# Fitting a minibinder to a Pseudomonas AMP-binding enzyme

A phenylalanine sits on a loop of this Pseudomonas AMP-binding enzyme, offering an oily ring amid charged neighbors. Our starting binder, 86 residues in three helices, lays its third helix across that ring and an adjacent target helix.

Target: KTGDVGRWLPNGALEYLGRNDFQVKIRGLRIEIGEIEAALALCAGVREVVVVARADDPAQPDSKRLVAYLCGEPAPAEQLRKELLKHLPEYMVPSAFVQLDRLPLTPNGKLDRKALPAPD

Starting binder: MSVEEFERINERIMREVRRIARERGGDPEEVIRIGQRAMREYYREVGDYEAARRIYLRYYRLAEELYREYLRRQRRRRRARRRRRQ

In silico complex, binder last:
Amino acid sequence: KTGDVGRWLPNGALEYLGRNDFQVKIRGLRIEIGEIEAALALCAGVREVVVVARADDPAQPDSKRLVAYLCGEPAPAEQLRKELLKHLPEYMVPSAFVQLDRLPLTPNGKLDRKALPAPD
Amino acid sequence: MSVEEFERINERIMREVRRIARERGGDPEEVIRIGQRAMREYYREVGDYEAARRIYLRYYRLAEELYREYLRRQRRRRRARRRRRQ
């Protein structure tokens, strides 16, 4: 019988340094980032995932695209795309996948979204 | 482990995350990471993709709630400062 709640709970004092892009719009389509993260986190080998909308050219808002950052031992992008299409419409599939050894953190130990590298 | 037992555990985890957030402030990113682990554990044990997806989305919505509460607190602090000046 396992129900070790302690291993699931956050540690210590929590201080908000905040995520602010839970939903994004790309070319008029509303996209729930969490739906993409759920599908990717269930792919074999994926330990952690962060999906963001990034603009290649800040002056052109329609250049915004979905980029997935993955920790672990993920399959190649082509295989990940095929897996995602089983569960998601095409417009929700990230255009770029970037593998990281670890998510970048601020000195306080929070995810440093500004440190996420640009995709190739 | 049964689906019902897993759901009870997740409800308790979410209740504790809310309590900690009220007392000390919440971190939406940490809640997201907890949710990804919970979803993967469920899927590994039970193999029900849609149920695993729903588990994660509950944590995801909790993270969003914590962010919105942070924004509400910021607005209240700004109004309080404005009143003291006037």

Every structure and binding outcome here is a prediction, with no measurement behind it. Each design makes several swaps in the best binder so far and is compared with it.

## Glu29Asp, Tyr43Leu, Tyr67Asp

Binder Glu29 pairs with target Arg113, Tyr43 touches target Leu42, and Tyr67 lies across the target loop from Tyr16 to Phe22. Swapping all three is predicted to diminish binding. Asp29 adds a salt bridge to target Arg19 and Leu43 keeps its partner, but Asp67 loses target Tyr16 and Asn20. Its new backbone hydrogen bond may not repay that loss.

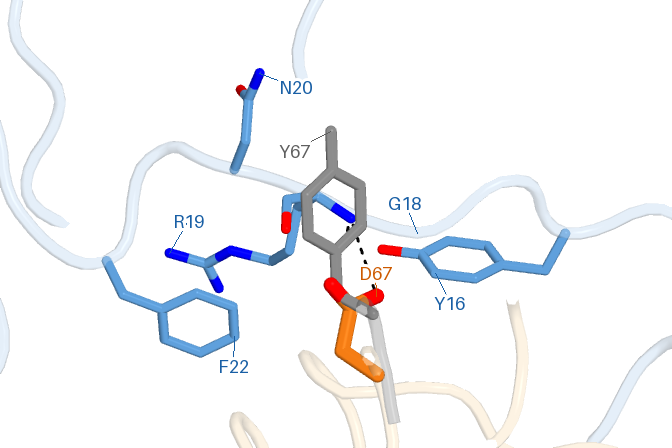
Tyr67Asp by target Tyr16, Arg19 and Phe22, with the old side chain gray, the new orange and the target blue. These views use one predicted model apiece and draw its polar contacts as dashes; the text follows the consensus of the predictions, so the two can differ.

## Glu16Arg, Arg24Asn, Glu30Ala, Gln36Arg

Binder Glu16, Arg24 and Glu30 lie by target Leu9, Gly12 and Pro10, while Gln36 hydrogen-bonds to target Val49's backbone. Predicted binding diminishes sharply. Arg36 keeps that bond, and the modest packing losses at target Gly12, Leu42, Arg47 and Lys110 do not clearly explain such a drop.

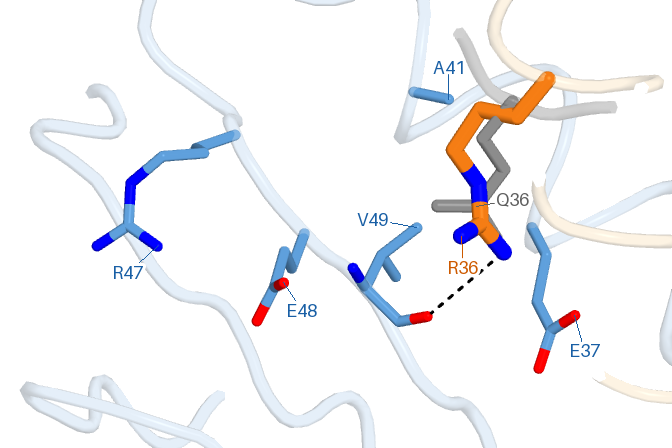
Gln36Arg beside target Ala41 and Val49.

## Arg24Gly, Glu29Asp, Glu64Lys, Tyr67Asp

The two aspartate swaps return, joined by changes to Arg24, which touches target Gly12, and Glu64, which sits near the like-charged target Glu32. The set is predicted to diminish binding. Lys64 forms a salt bridge with that glutamate, but Gly24 loses contact, Asp67 again misses target Tyr16, and the binder shifts. Better charge pairing seems insufficient here.

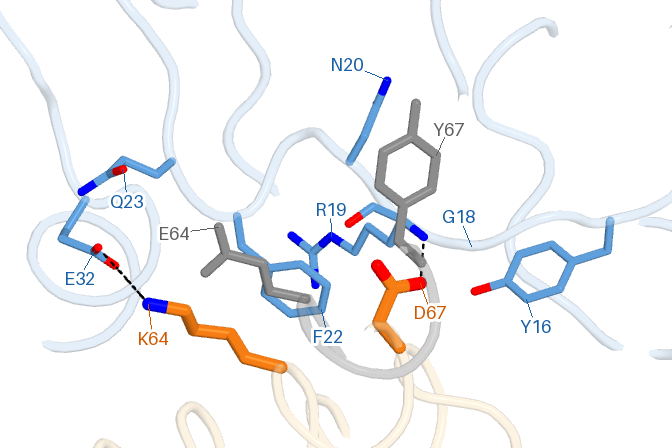
Tyr67Asp and Glu64Lys near target Arg19, Phe22 and Glu32.

## Glu30Gly, Gln36Lys, Glu41Ile, Tyr67Val

Binder Glu30 grazes target Pro10, Gln36 and Glu41 touch target Ala41 and Trp8, and Tyr67 covers the loop. Modelled binding diminishes steeply. Lys36 pairs with target Glu48, but the salt bridge to target Arg113 disappears and Val67 misses target Asn20. Glycine may also loosen the binder's second helix.

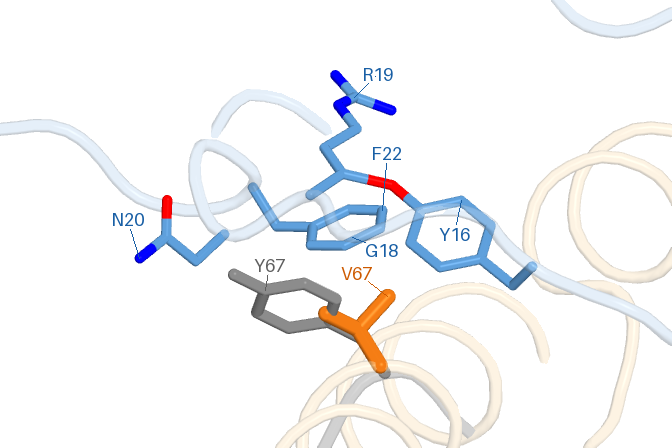
Tyr67Val beside target Tyr16, Arg19 and Phe22.

## Glu29Asp, Met39Ala, Gln74Ala, Arg81His

Binder Glu29 meets target Leu111 and Arg113, Met39 rests against target Ala38 and Leu42, and the other two have no lasting partners. These swaps are predicted to boost binding, and all four carry forward.

Asp29 keeps both contacts, while Ala39 only brushes the target. The binder shifts, with Arg40 gaining hydrogen bonds to the target backbone at Ala41 and Val46. A smaller residue at binder position 39 may permit this seating, though no swap is tested alone.

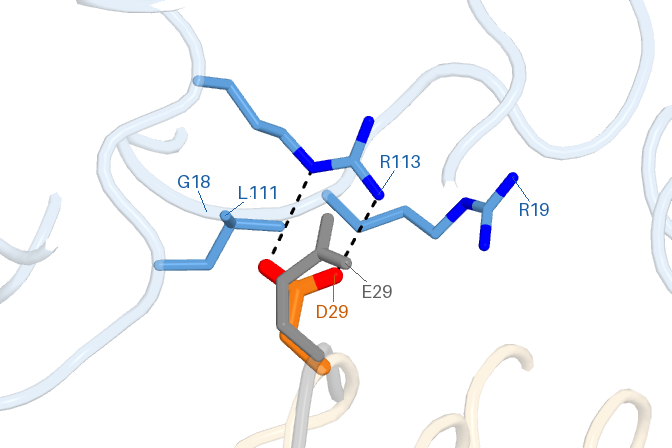
Glu29Asp near target Leu111 and Arg113, with the old binder overlaid on the new pose.

## Arg40Glu, Tyr60Phe, Tyr70Phe, Arg75Lys

Binder Arg40, Tyr60 and Tyr70 all hydrogen-bond to target backbone, while Arg75 has no regular partner. The result is predicted to diminish binding greatly, leaving no reliable model of the complex. Neither glutamate nor phenylalanine can donate those bonds, so their combined loss is a plausible cause.

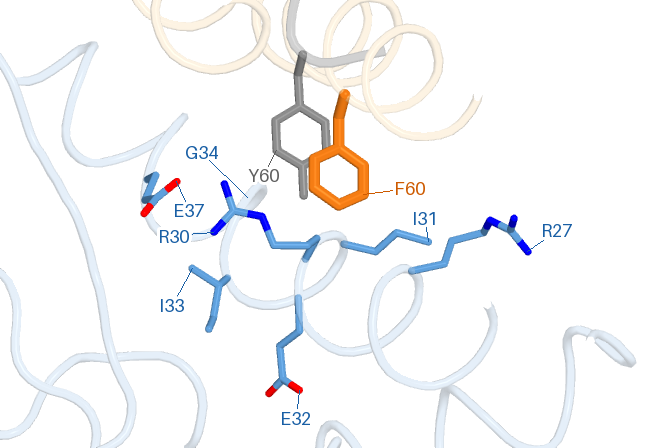
Tyr60Phe near target Ile33, Gly34 and Glu37.

## Pro28Leu, Tyr67Phe, Arg75Glu

Binder Pro28 skims target Tyr16 and Phe22, Tyr67 presses against both, and Arg75 is free. Predicted binding is about unchanged, and the swaps are not kept. Leu28 makes a backbone hydrogen bond with target Leu17, which Phe67 also touches, but binder Tyr70 leaves target Tyr16. Gains and losses may cancel.

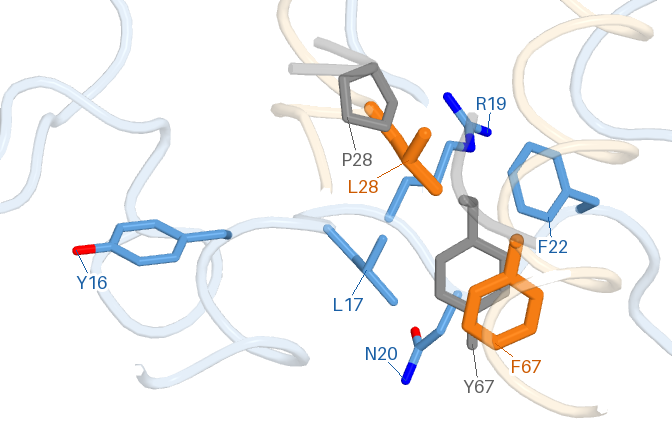
Tyr67Phe and Pro28Leu around target Leu17 and Phe22.

## Ala52Leu, Tyr70His, Arg78His

Binder Ala52 touches target Leu42, Tyr70 meets target Gly6, Leu14 and Tyr16, and Arg78 lies on target Trp8. Computed binding is greatly diminished. His78 hydrogen-bonds to that tryptophan, but His70 trades its partners for target Val5, and the salt bridge to target Lys110 breaks. The bulkier Leu52 may help displace the binder.

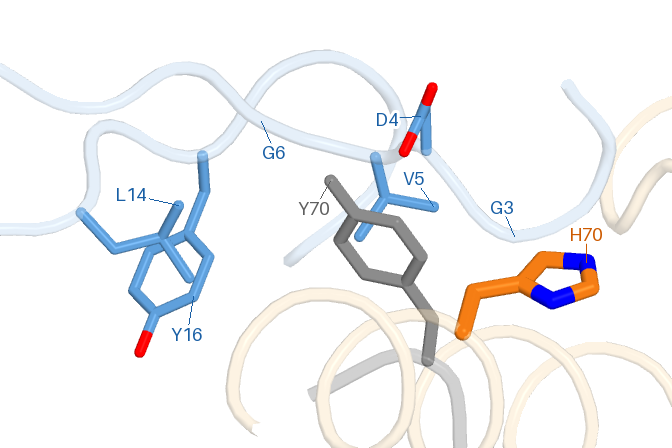
Tyr70His among target Val5, Gly6, Leu14 and Tyr16.

## Tyr49Gln, Leu71Val, Arg78Ile

Binder Tyr49 spans target Leu42 and His87, Arg78 touches target Trp8, and Leu71 has no stable contact. This trio is expected to diminish binding. Gln49 hardly reaches the tyrosine's partners and Ile78 loses contact, suggesting a cost from thinner packing at both ends of the third helix.

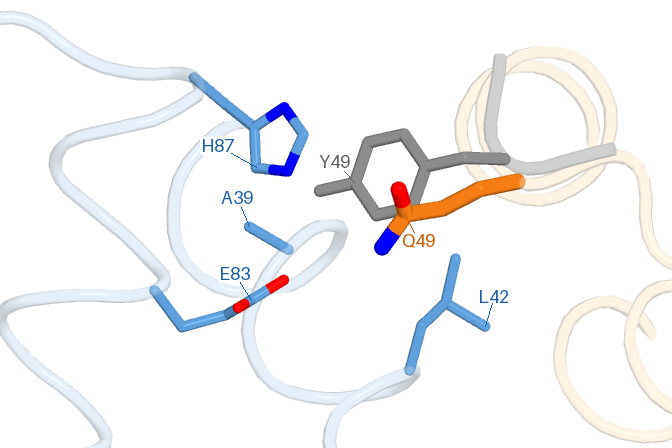
Tyr49Gln beside target Leu42 and His87.

## Gln36Met, Ala39Met, Tyr67Ala

Binder Gln36 bonds to target Val49's backbone, Ala39 grazes target Leu42, and Tyr67 covers the loop. Binding diminishes in the prediction. Met39 regains its original packing, but Met36 cannot make the hydrogen bond and Ala67 reaches only target Phe22. Added oily contact apparently fails to cover those losses.

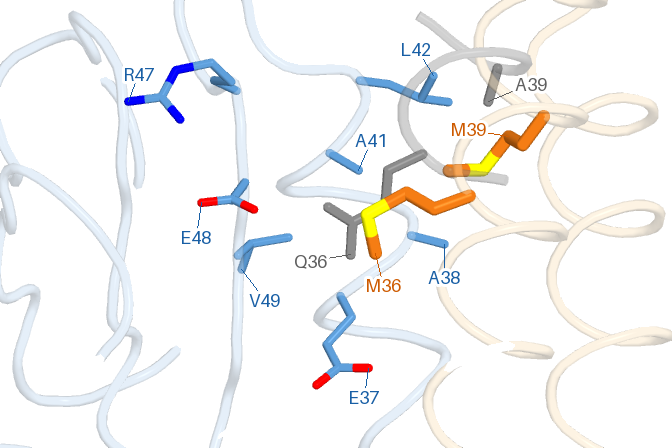
Gln36Met and Ala39Met near target Ala38, Leu42 and Val49.

## Tyr49Lys, Leu57Asn, Arg61Asn, Ala63Tyr

Along the binder's third helix, Tyr49 touches target Leu42 and His87, Leu57 covers target Gly34 and Glu35, Arg61 pairs with target Glu32, and Ala63 meets target Phe22. The swaps are predicted to diminish binding severely. No dependable pose emerges, perhaps because polar residues replace packing surfaces while Tyr63 crowds the target's ring.

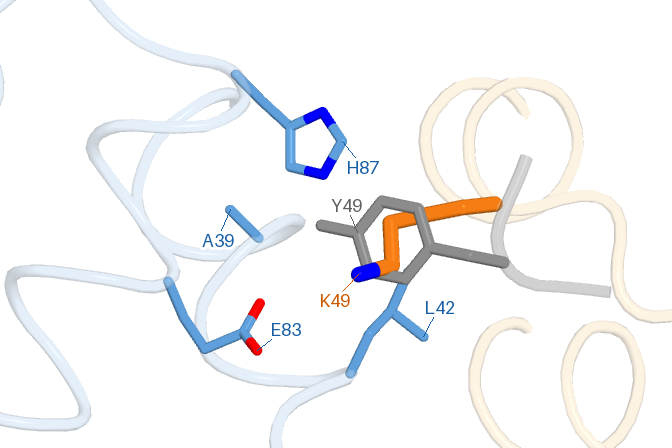
Tyr49Lys near target Leu42 and His87.

## Asp27Leu, Arg40Pro, Arg53Asn, Tyr70Phe

Binder Asp27 and Arg53 form salt bridges with target Lys110 and Glu35, while Arg40 and Tyr70 bond to target backbone. Replacing them diminishes predicted binding. All those polar links vanish, although Phe70 still touches target Tyr16. Their loss probably contributes, and proline may also strain the second helix.

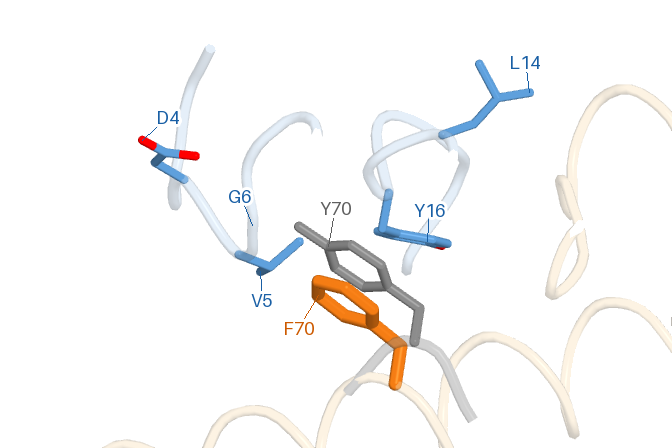
Tyr70Phe beside target Val5, Gly6 and Tyr16.

## Ile9Arg, Asp29Glu, Gln36Arg, Glu64Arg

Binder Ile9 has no lasting target contact, Asp29 pairs with target Arg113, Gln36 bonds to target Val49, and Glu64 touches target Phe22. The prediction is for much diminished binding. Arg64 gains a salt bridge to target Glu32, but the binder moves and loses its bonds to target Arg113 and Val49, which may matter more.

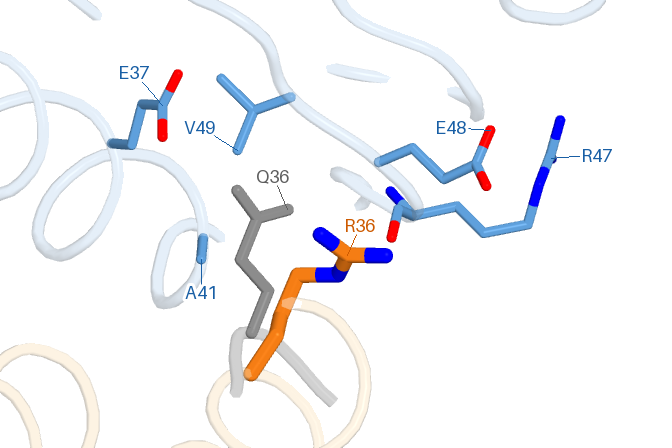
Gln36Arg near target Ala41, Glu48 and Val49.

## Pro28Val, Tyr67Asp, Tyr70Met

Binder Pro28 only skims the target loop, Tyr67 covers it, and Tyr70 meets target Gly6, Leu14 and Tyr16. Together the swaps are predicted to boost binding, making this the best design so far.

The binder shifts, with Val28 settling against target Phe22 and Asp29 adding a salt bridge to target Arg19. Asp67 hydrogen-bonds to that arginine's backbone and to target Tyr16, which binder Met70 and Leu71 also touch. The earlier Asp67 designs lack the bond to Tyr16, so the aspartate's value probably depends on its neighbors.

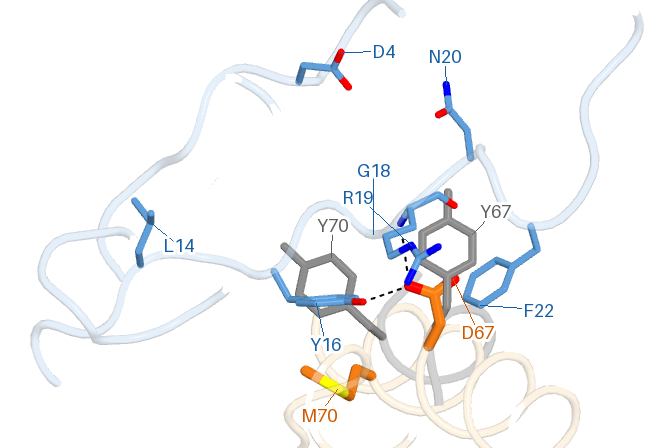
Tyr67Asp and Tyr70Met around target Tyr16, Arg19 and Phe22.

## Arg40Glu, Tyr60Asn, Asp67Val, Arg78Lys

Binder Arg40, Tyr60 and Asp67 each bond to target backbone, and Arg78 now pairs with target Glu15. Modelled binding diminishes dramatically. All those links disappear, and Asn60 and Val67 touch only target Phe22. Releasing so many attachment points at once is the likely reason.

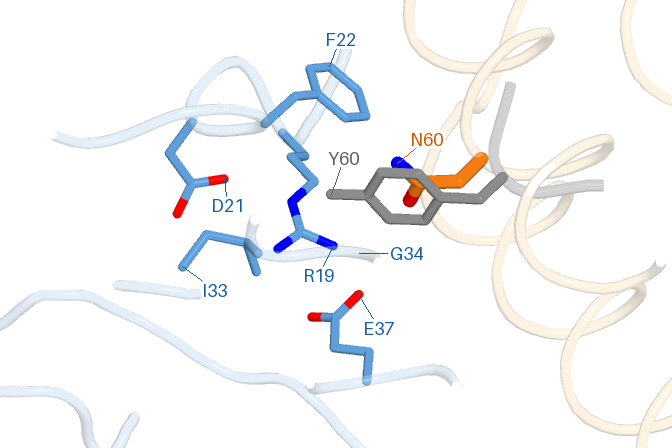
Tyr60Asn beside target Phe22 and Gly34.

## Ile32Thr, Tyr49Trp, Ala52Ile, Glu64Gln

Binder Tyr49 and Ala52 share target Leu42, while Ile32 grazes target Phe22 and Glu64 rests on it. This design is predicted to diminish binding strongly, and its placement is too uncertain to read contacts. Enlarging two neighbors against the same leucine may overfill that space.

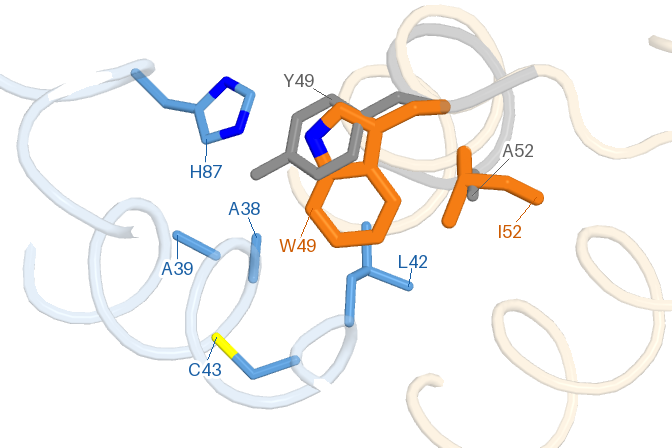
Tyr49Trp and Ala52Ile, overlaid on the earlier pose, near target Leu42 and His87.

## Ile32Leu, Glu45Leu, Tyr60Phe

Binder Ile32 makes only glancing contact, Glu45 has no regular partner, and Tyr60 bonds to the backbone of target Phe22 and Gly34. Predicted binding holds roughly steady, and the swaps are left behind. Phe60 loses the hydrogen bonds but lies against target Phe22, Ile33 and Gly34, suggesting that the ring matters more than its hydroxyl.

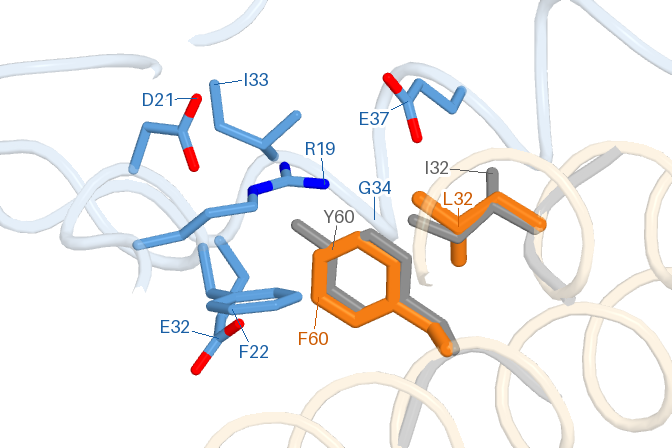
Tyr60Phe and Ile32Leu around target Phe22, Gly34 and Glu37.

## Asp27Asn, Ala39Leu, Tyr49Ser, Asp67Tyr

Binder Asp27 touches target Lys110, Ala39 and Tyr49 border target Leu42, and Asp67 bonds to the target loop. Binding is expected to diminish markedly, and no trustworthy pose results. Ser49 gives up a ring, Leu39 adds bulk, and Tyr67 may no longer suit its altered neighbors, but these possible causes cannot be separated.

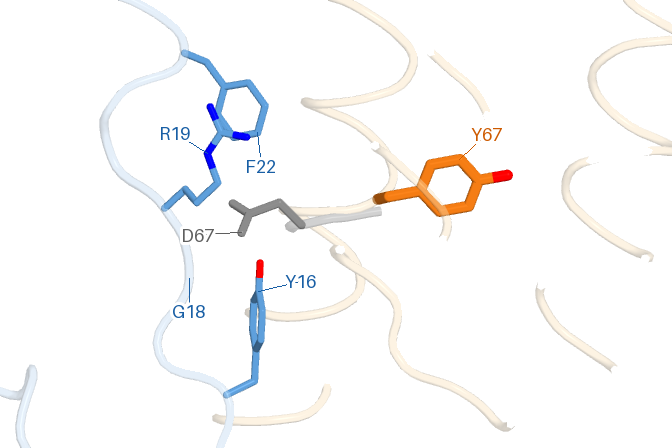
Asp67Tyr, overlaid on the earlier pose, near target Tyr16, Arg19 and Phe22.

## The swaps carried forward

The best design overall combines Glu29Asp, Met39Ala, Gln74Ala and Arg81His with Pro28Val, Tyr67Asp and Tyr70Met. Together they are predicted to boost binding over the start.

Final binder: MSVEEFERINERIMREVRRIARERGGDVDEVIRIGQRAAREYYREVGDYEAARRIYLRYYRLAEELDREMLRRARRRRRAHRRRRQ

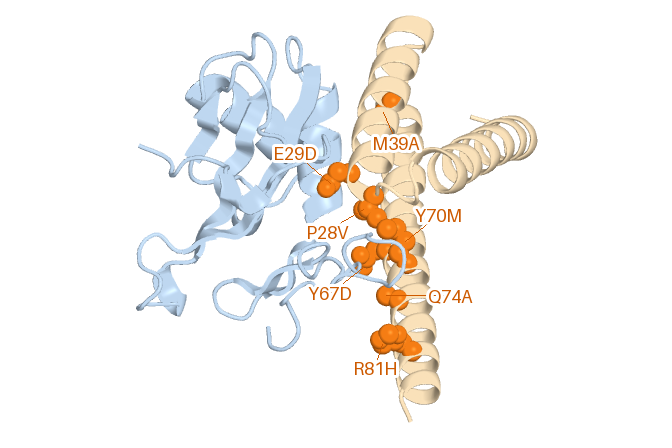
The final complex, with the target pale blue, the binder pale orange and side chains that differ from the start as orange spheres.

## What this target wants

The predictions favor aromatic rings along the binder's third helix: Tyr49 on target Leu42 and His87, and tyrosine or phenylalanine at position 60 against target Phe22 and Gly34. Between them, binder Tyr56, never swapped, and Leu57 cover the target helix. Alanine is favored at binder positions 39 and 52, beside target Leu42.

Around this core, the models favor well-placed polar groups: binder Asp29 between target Arg19 and Arg113, Arg53 against target Glu35, and Gln36 and Arg40 bonding to the target backbone between Val46 and Val49. At the target loop from Tyr16 to Phe22, binder Asp67 is favored when accompanied by Val28 and Met70.

Because the swaps come in groups, each preference is an inference. Still, the predictions argue against removing the binder's rings at 49 and 60, adding bulk at 39 and 52, or replacing Gln36 and Arg40. A positive charge at binder position 64 pairs with target Glu32, yet rescues neither design carrying it, so avoid buying a new salt bridge at the cost of established contacts.